The target is an (R)-specific enoyl-CoA hydratase from Pseudomonadota.

Target sequence: MSDFHVKVGDGATFTKTVSESDVYLFAGITGDLAPNHVNKAYMEKSSYGKLMAHGALMVGYMSTASSKAIEHCRDADETPVSLGYDRLRFLKPVFLGDTVTVDYEITAIDKERRRSTADIKVTNQDGDLTAVGQHILKWVPNT

Starting minibinder: MSQKQIELELLLEYMQETLEEVFEDVKEALKNGEKSKDMEYVKNEAKNFEKNLPIYFKQLIKILNQ

Structure prediction before any mutation:
């Protein structure tokens, strides 16, 4: 195919305020009940002062952005499957009530391996980088 | 270690690791031709790093001014 299912520059943004329900549901679903996320009194004694979201919840929001970036490919003859994330880093805490924006942008395509690589940046309401990484999709032929 | 120092360290480590990967990928592409990664892939990787560099430095300066 002269074109792949996606091209360099394809992407999406996803913006959400991190709510108590986001964090408490994520804690419940995953079992990650570390006091940083669920014990307000504990965190009030820390230098941070308040509950923080799991770093892994940001990866969940990255997954949302990736799905939005490729939604135009629903009728493709290949299935996009997440292979993983490279150099994933949590640069700054995200607290309950913060609004985060995920910017997902495809930066490379490997037609031989049937992969796309995307750059991901997560910023908060102040424009601060809170998480970064790269996401790899494998495009698996249906037949 | 203060929150400022932690944030600086994490950002600097990420920038360094990312740059090192770009350098290693370029070296490998030159050394092995098309056997590791094609030249188009490494050019796009370098372009992406170049695009992000002002963003990294803007954040770095912001943290230094905290």
């Amino acid at each position: 195919m002269s074109d792949f299912h996606v091209k360099v520059g394809d992407g999406a943004t996803f913006t959400k305020t991190v709510s108590e329900s986001d964090v408490y549901l994520f804690a419940g679903i995953t079992g990650d009940l570390a006091p940083n996320h669920v014990n307000k009194a504990y965190m009030e004694k820390s230098s941070y002062g308040k509950l923080m979201a799991h770093g892994a919840l940001m990866v969940g929001y990255m997954s949302t952005a990736s799905s939005k970036a490729i939604e135009h490919c629903r009728d493709a003859d290949e299935t996009p499957v997440s292979l993983g994330y490279d150099r994933l880093r949590f640069l700054k805490p995200v607290f309950l009530g913060d609004t985060v924006t995920v910017d997902y942008e495809i930066t490379a395509i490997d037609k031989e391996r049937r992969r796309s690589t995307a750059d991901i940046k997560v910023t908060n309401q102040d424009g601060d980088l809170t998480a970064v990484g790269q996401h790899i999709l494998k495009w698996v032929p249906n037949t | 270690m203060s929150q400022k120092q932690i944030e600086l360290e994490l950002l600097l480590e990420y920038m360094q690791e990312t740059l090192e990967e770009v350098f290693e990928d370029v070296k490998e592409a030159l050394k092995n031709g098309e056997k590791s990664k094609d030249m188009e892939y490494v050019k796009n990787e370098a372009k992406n790093f170049e695009k992000n560099l002002p963003i990294y430095f803007k954040q770095l300066i912001k943290i230094l001014n905290q």

Every structure and binding change here is computed, not measured.

## Design 1

We begin with Y41->F and N48->G in the binder's second helix. Y41 rests on target A108, while N48 touches target T107 and hydrogen-bonds to D119. The pair is computed to be unfavorable, so the starting sequence remains our template. The binder cannot be placed reliably, leaving no contacts to interpret.

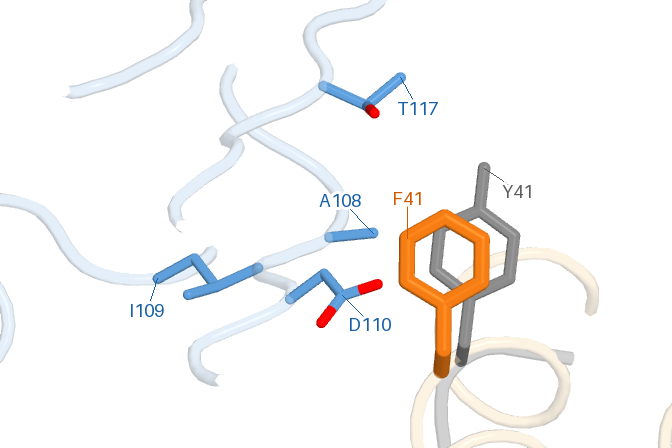
Y41->F, with the old side chain gray, the new one orange, and target A108, I109, D110 and T117 blue. Dashes in these pictures mark polar contacts in a single prediction; the discussion ignores those that don't recur across predictions.

## Design 2

Next come L10->A and N44->G. L10, in the first helix, lies against target L91; N44 only grazes the target. Predicted binding is stronger, and both mutations enter the template. Alanine still reaches L91 and glycine remains marginal, so the contacts don't explain the gain.

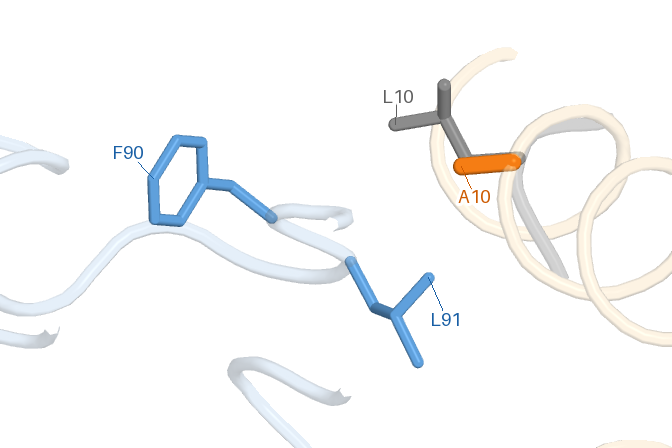
L10->A beside target F90 and L91.

## Design 3

Now take T18->D and K62->R. T18 brushes target R87, while K62 bonds to the target's D126 backbone and pairs with D128. The modelled interaction gets weaker. Arginine keeps both links and aspartate adds a salt bridge to R87, but binder I55 loses target L129, which may outweigh the addition.

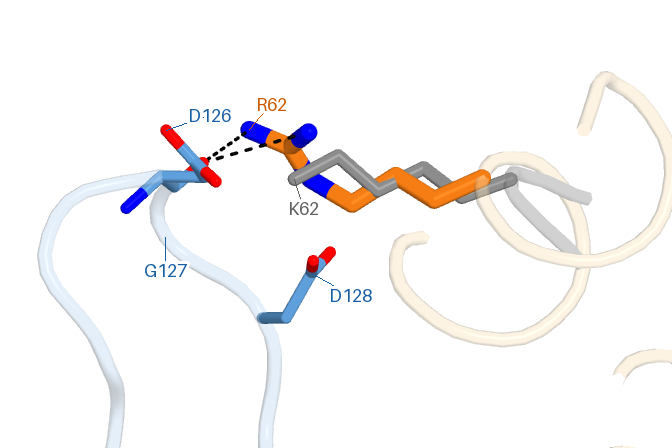
K62->R with target D126, G127 and D128.

## Design 4

E21->K reverses a charge paired with target R87, and K37->N replaces a residue with no stable partner. This design is predicted to bind more tightly and becomes the template. N37 hydrogen-bonds to target D110 and touches E112, while binder Y41 gains target T117. These contacts plausibly offset placing lysine beside the positive R87.

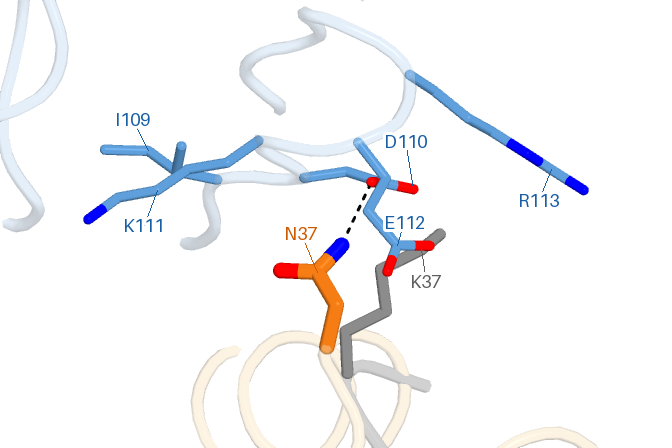
K37->N near target D110, K111, E112 and R113.

## Design 5

Here we combine L11->V, Y14->I, K21->Y and N37->K. Y14 lies across target R87, R89, V132 and G133, hydrogen-bonding to Q134. L11 skims target L91, K21 meets target R87, and N37 bonds to target D110.

Predicted binding is much weaker. Isoleucine retains only the arginines, and K37 sits near the target's positive R113. Losing tyrosine's reach probably matters, though its share isn't isolated.

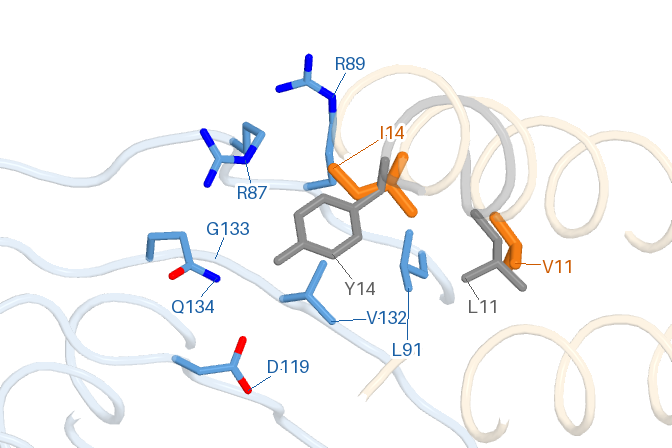
Y14->I and L11->V with target R87, R89, L91, V132 and Q134.

## Design 6

Y14->K and Y41->V replace two rings, hydrogen-bonded to target Q134 and T117 respectively. The pair is computed to be strongly unfavorable. K14 bonds to the target's R87 backbone but loses G133 and Q134, and V41 touches only target D110. Broad rings probably cover these strands better, and lysine brings positive charge among arginines.

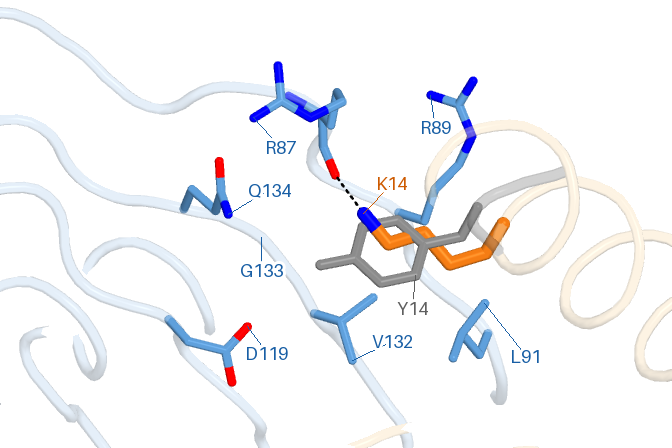
Y14->K among target R87, R89, V132 and Q134.

## Design 7

What about Y41->F with E45->R? Y41 contacts target A108 and T117, while E45 hardly reaches target T107. The combination is predicted to impair binding. Phenylalanine keeps the packing without the T117 hydrogen bond, arginine adds little, and binder K21 leaves target R87. Either mutation could be responsible.

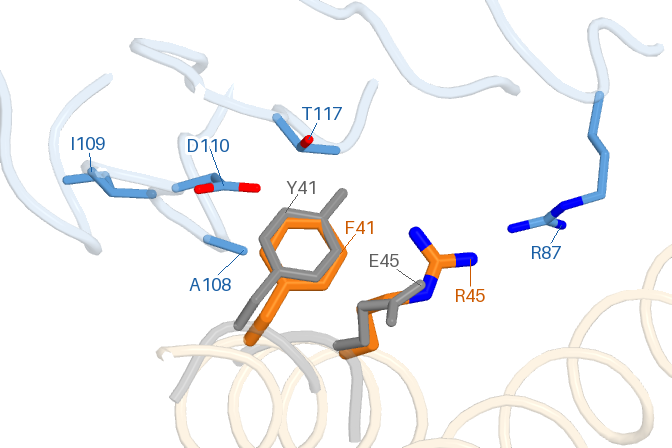
Y41->F and E45->R with target R87, A108 and T117.

## Design 8

Consider E7->S, L19->A, Y41->F and Q66->E. E7 forms a salt bridge with target K92, which Q66 only brushes. L19 has no lasting target contact, and Y41 sits on target A108 and T117.

The modelled interaction gets stronger, and all four mutations carry forward. S7 hydrogen-bonds to the target's L91 backbone, while E66 takes over K92 despite nearby target D128. F41 extends onto target I109 and D110. Binder L11 also gains L91, and binder E13 pairs with target R89. The benefit may be spread across these changes.

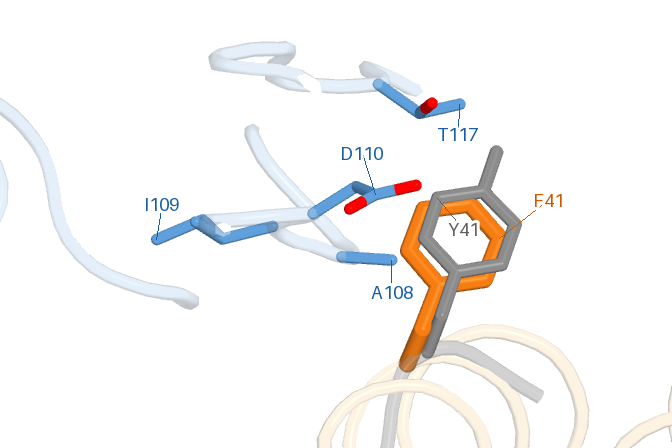
Y41->F against target A108, I109, D110 and T117.

## Design 9

We turn to Q3->Y and E45->I. Q3 hydrogen-bonds to target Y48 and touches P93; E45 skims target T107 and A108. Predicted binding is weaker. Both replacements add packing, but the Y48 hydrogen bond disappears, as does binder E13's bridge to target R89. Those polar links may be worth more.

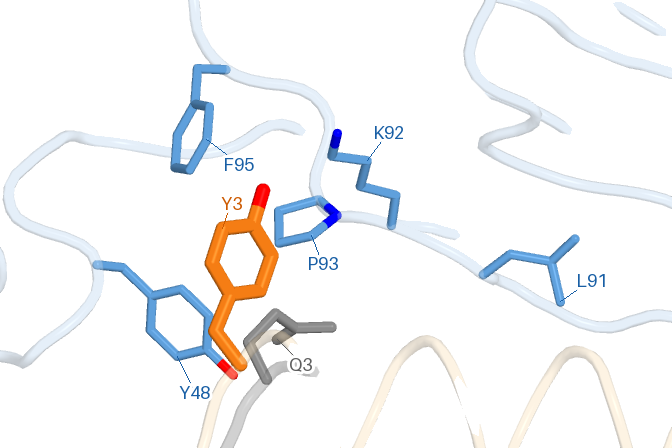
Q3->Y beside target Y48, K92 and P93.

## Design 10

This design carries S7->T, E17->N, F41->Y and I55->V. The old residues meet the target's L91 backbone, R89, the A108 patch and K121, respectively. The set is computed to be unfavorable. Most contacts survive and tyrosine regains its bond to target T117, but N17 cannot form the R89 salt bridge, a plausible cause.

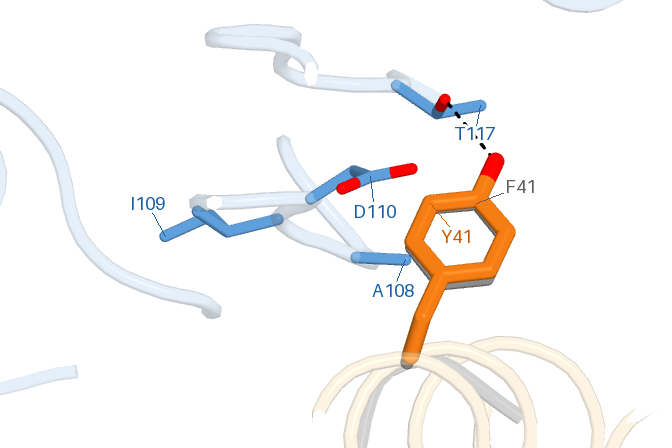
F41->Y with target A108, I109, D110 and T117.

## Design 11

N48->D and E66->D alter the partners of target D119 and K92, respectively. The design is predicted to bind much more weakly. D48 puts negative charge beside D119, where the amide offered a hydrogen bond, and the shorter D66 loses its salt bridge. Both effects likely contribute.

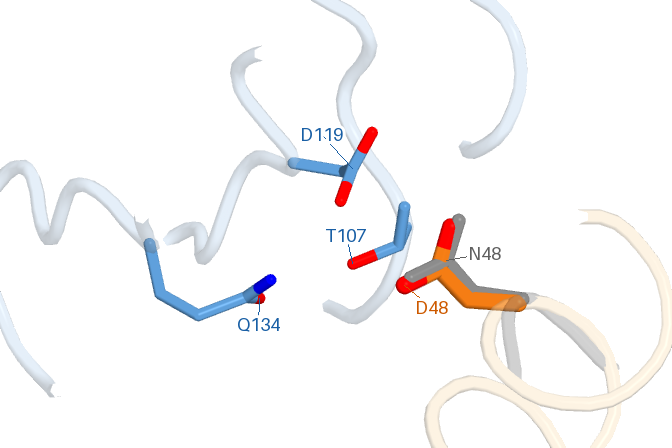
N48->D near target T107, D119 and Q134.

## Design 12

Next are D25->N and N52->D. D25 has no regular target partner, whereas N52 hydrogen-bonds to both target D119 and K121. The modelled interaction gets far weaker. D52 pairs with K121 but also faces the negative D119. A neutral amide, able to donate and accept hydrogen bonds, probably suits these opposite charges better.

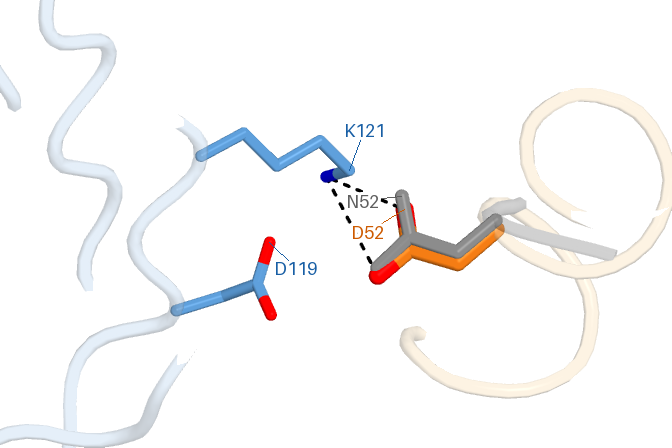
N52->D beside target D119 and K121.

## Design 13

T18->M replaces a residue now hydrogen-bonded to target R87, and E45->K changes one at the interface's edge. Together they are predicted to impair binding. Methionine trades that bond for contact with target Q134, lysine approaches R87, and binder F41 loses target T117. Lost contacts and repulsion may both count.

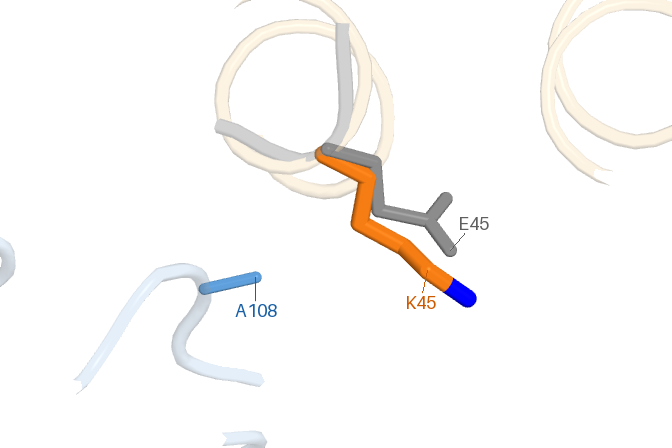
E45->K near target A108.

## Design 14

Now we have E13->P, E17->I, F41->Y and N48->H. Both glutamates pair with target R89, F41 covers the target's A108 patch, and N48 bonds to target D119. Predicted binding is far weaker, and no dependable arrangement emerges. Proline may disrupt the first helix, and R89's acidic partners are gone, but we have no contacts to check.

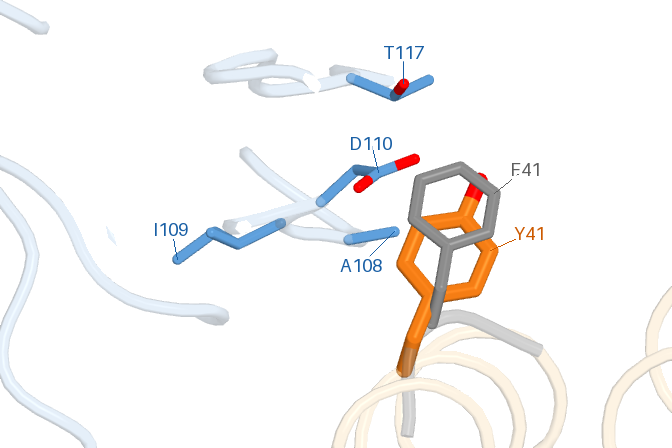
F41->Y alongside target A108, I109, D110 and T117.

## Design 15

V26->L lies in the first helix and E34->M in the connecting loop; neither old residue consistently touches the target. The pair is predicted to improve binding and joins the template. The replacements make no stable target contact either, but binder Y14 and N37 gain hydrogen bonds to the target backbone at G133 and K111, respectively. Perhaps the helices settle differently.

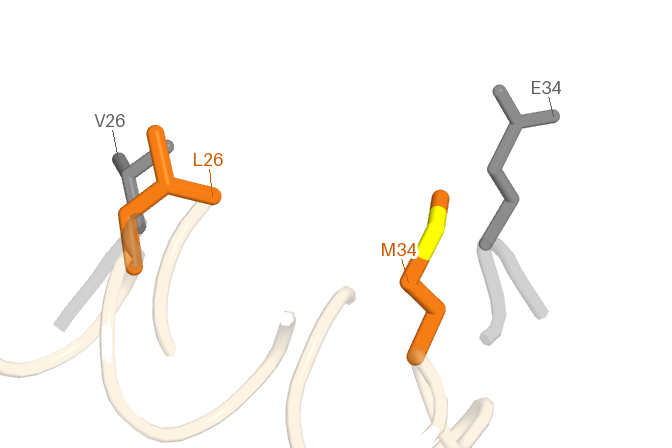
V26->L and E34->M, with no target residue close enough to show.

## Design 16

Take E45->R with N48->G. E45 grazes target T107 and A108, while N48 engages target T107 and D119. The result is computed to be strongly unfavorable. R45 bonds to target Q134 but approaches the positive R87, and binder Y14 loses its own Q134 bond. Glycine gives up the D119 bond and may also loosen the helix.

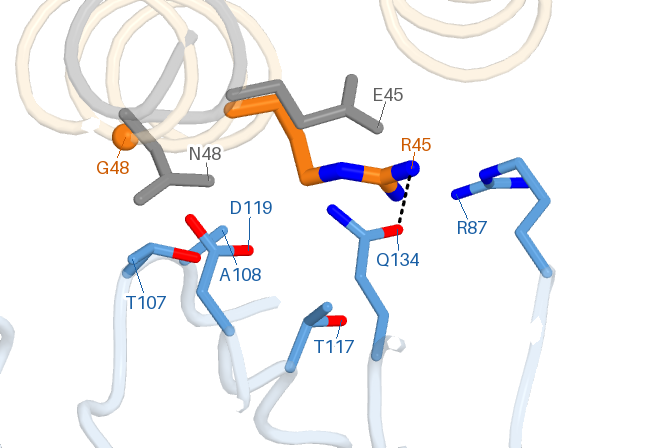
E45->R and N48->G with target R87, T107, D119 and Q134.

## Design 17

E45->R, at the interface's edge, now accompanies N65->D, at a position without steady target contact. The modelled interaction gets weaker. R45 touches target A108 near R87, and binder N48 loses its bond to target D119. Charge repulsion may contribute, though it cannot explain the earlier isoleucine design.

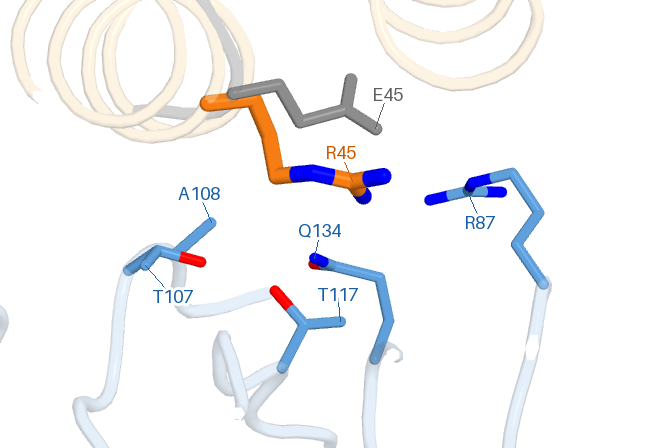
E45->R near target R87, A108 and T117.

## Design 18

Here Q3->Y is paired with K21->A. Q3 bonds to target Y48, and K21 leans on target R87. The design is predicted to bind more weakly. Tyrosine again packs without the hydrogen bond, alanine scarcely reaches R87, and binder Y14 loses its bond to target G133. Each loss could matter.

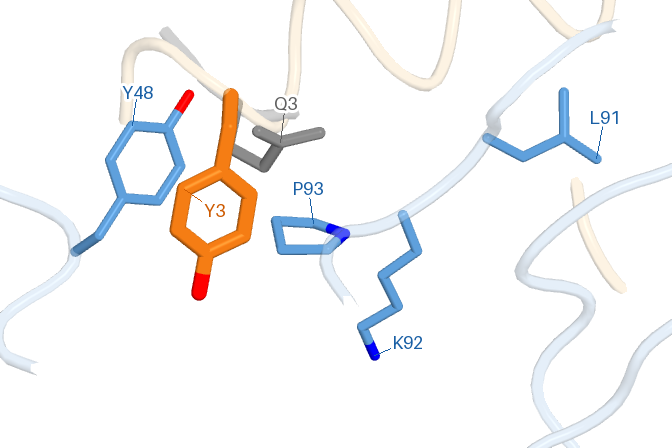
Q3->Y with target Y48, L91, K92 and P93.

## Design 19

K21->S and N48->G shorten residues that contact target R87 and D119, respectively. Predicted binding is weaker. Serine hydrogen-bonds to R87, but glycine merely brushes target T107. The missing D119 bond is a likely cost, consistent with the other designs that replace N48.

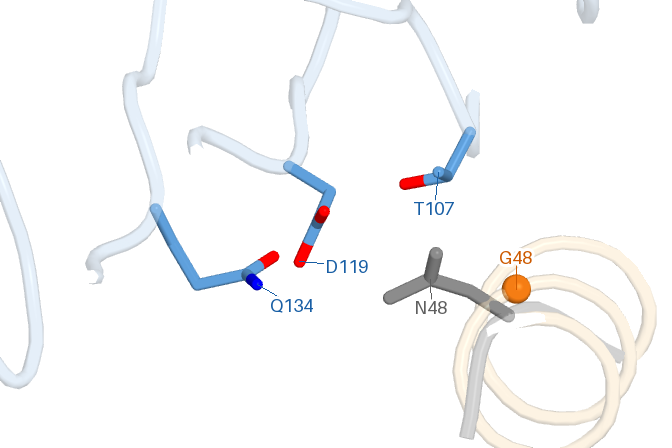
N48->G beside target T107, D119 and Q134.

## What this target wants

The best overall is design 15, predicted to bind far more tightly than the start. It carries E7->S, L10->A, L19->A, E21->K, V26->L, E34->M, K37->N, Y41->F, N44->G and Q66->E.

Final sequence: MSQKQISLEALLEYMQETAEKVFEDLKEALKNGMKSNDMEFVKGEAKNFEKNLPIYFKQLIKILNE

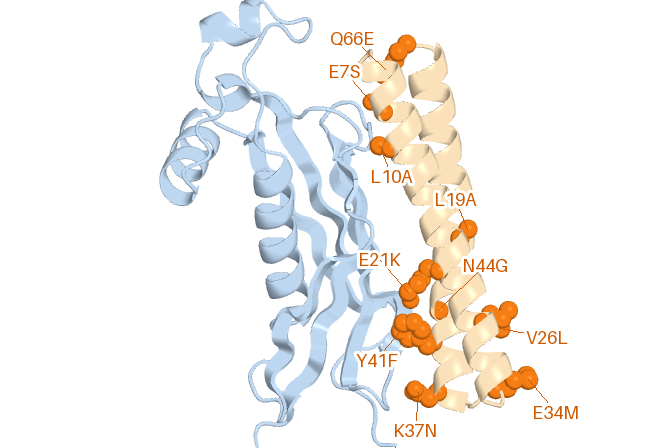
The final complex, with the target pale blue, the binder pale orange and the mutated side chains as orange spheres.

Because mutations always come in groups, lessons about single positions are inferences. On the binder's first helix, the predictions favor tyrosine at 14 spanning the target's strands, glutamates at 13 and 17 facing target R89, and hydrogen-bonding side chains at 3, 7 and 18.

On the second helix, they favor neutral amides at 48 and 52 beside target D119, asparagine at 37, and an aromatic ring at 41, with no clean verdict on its hydroxyl. At the binder's end, K62 and E66 complement target D128 and K92.

The predictions argue against acids beside D119, glycine at binder position 48, and removing either ring. Designs with positive or hydrophobic replacements at 45 also fare worse, and extra packing does not appear to compensate for disturbing well-placed polar contacts.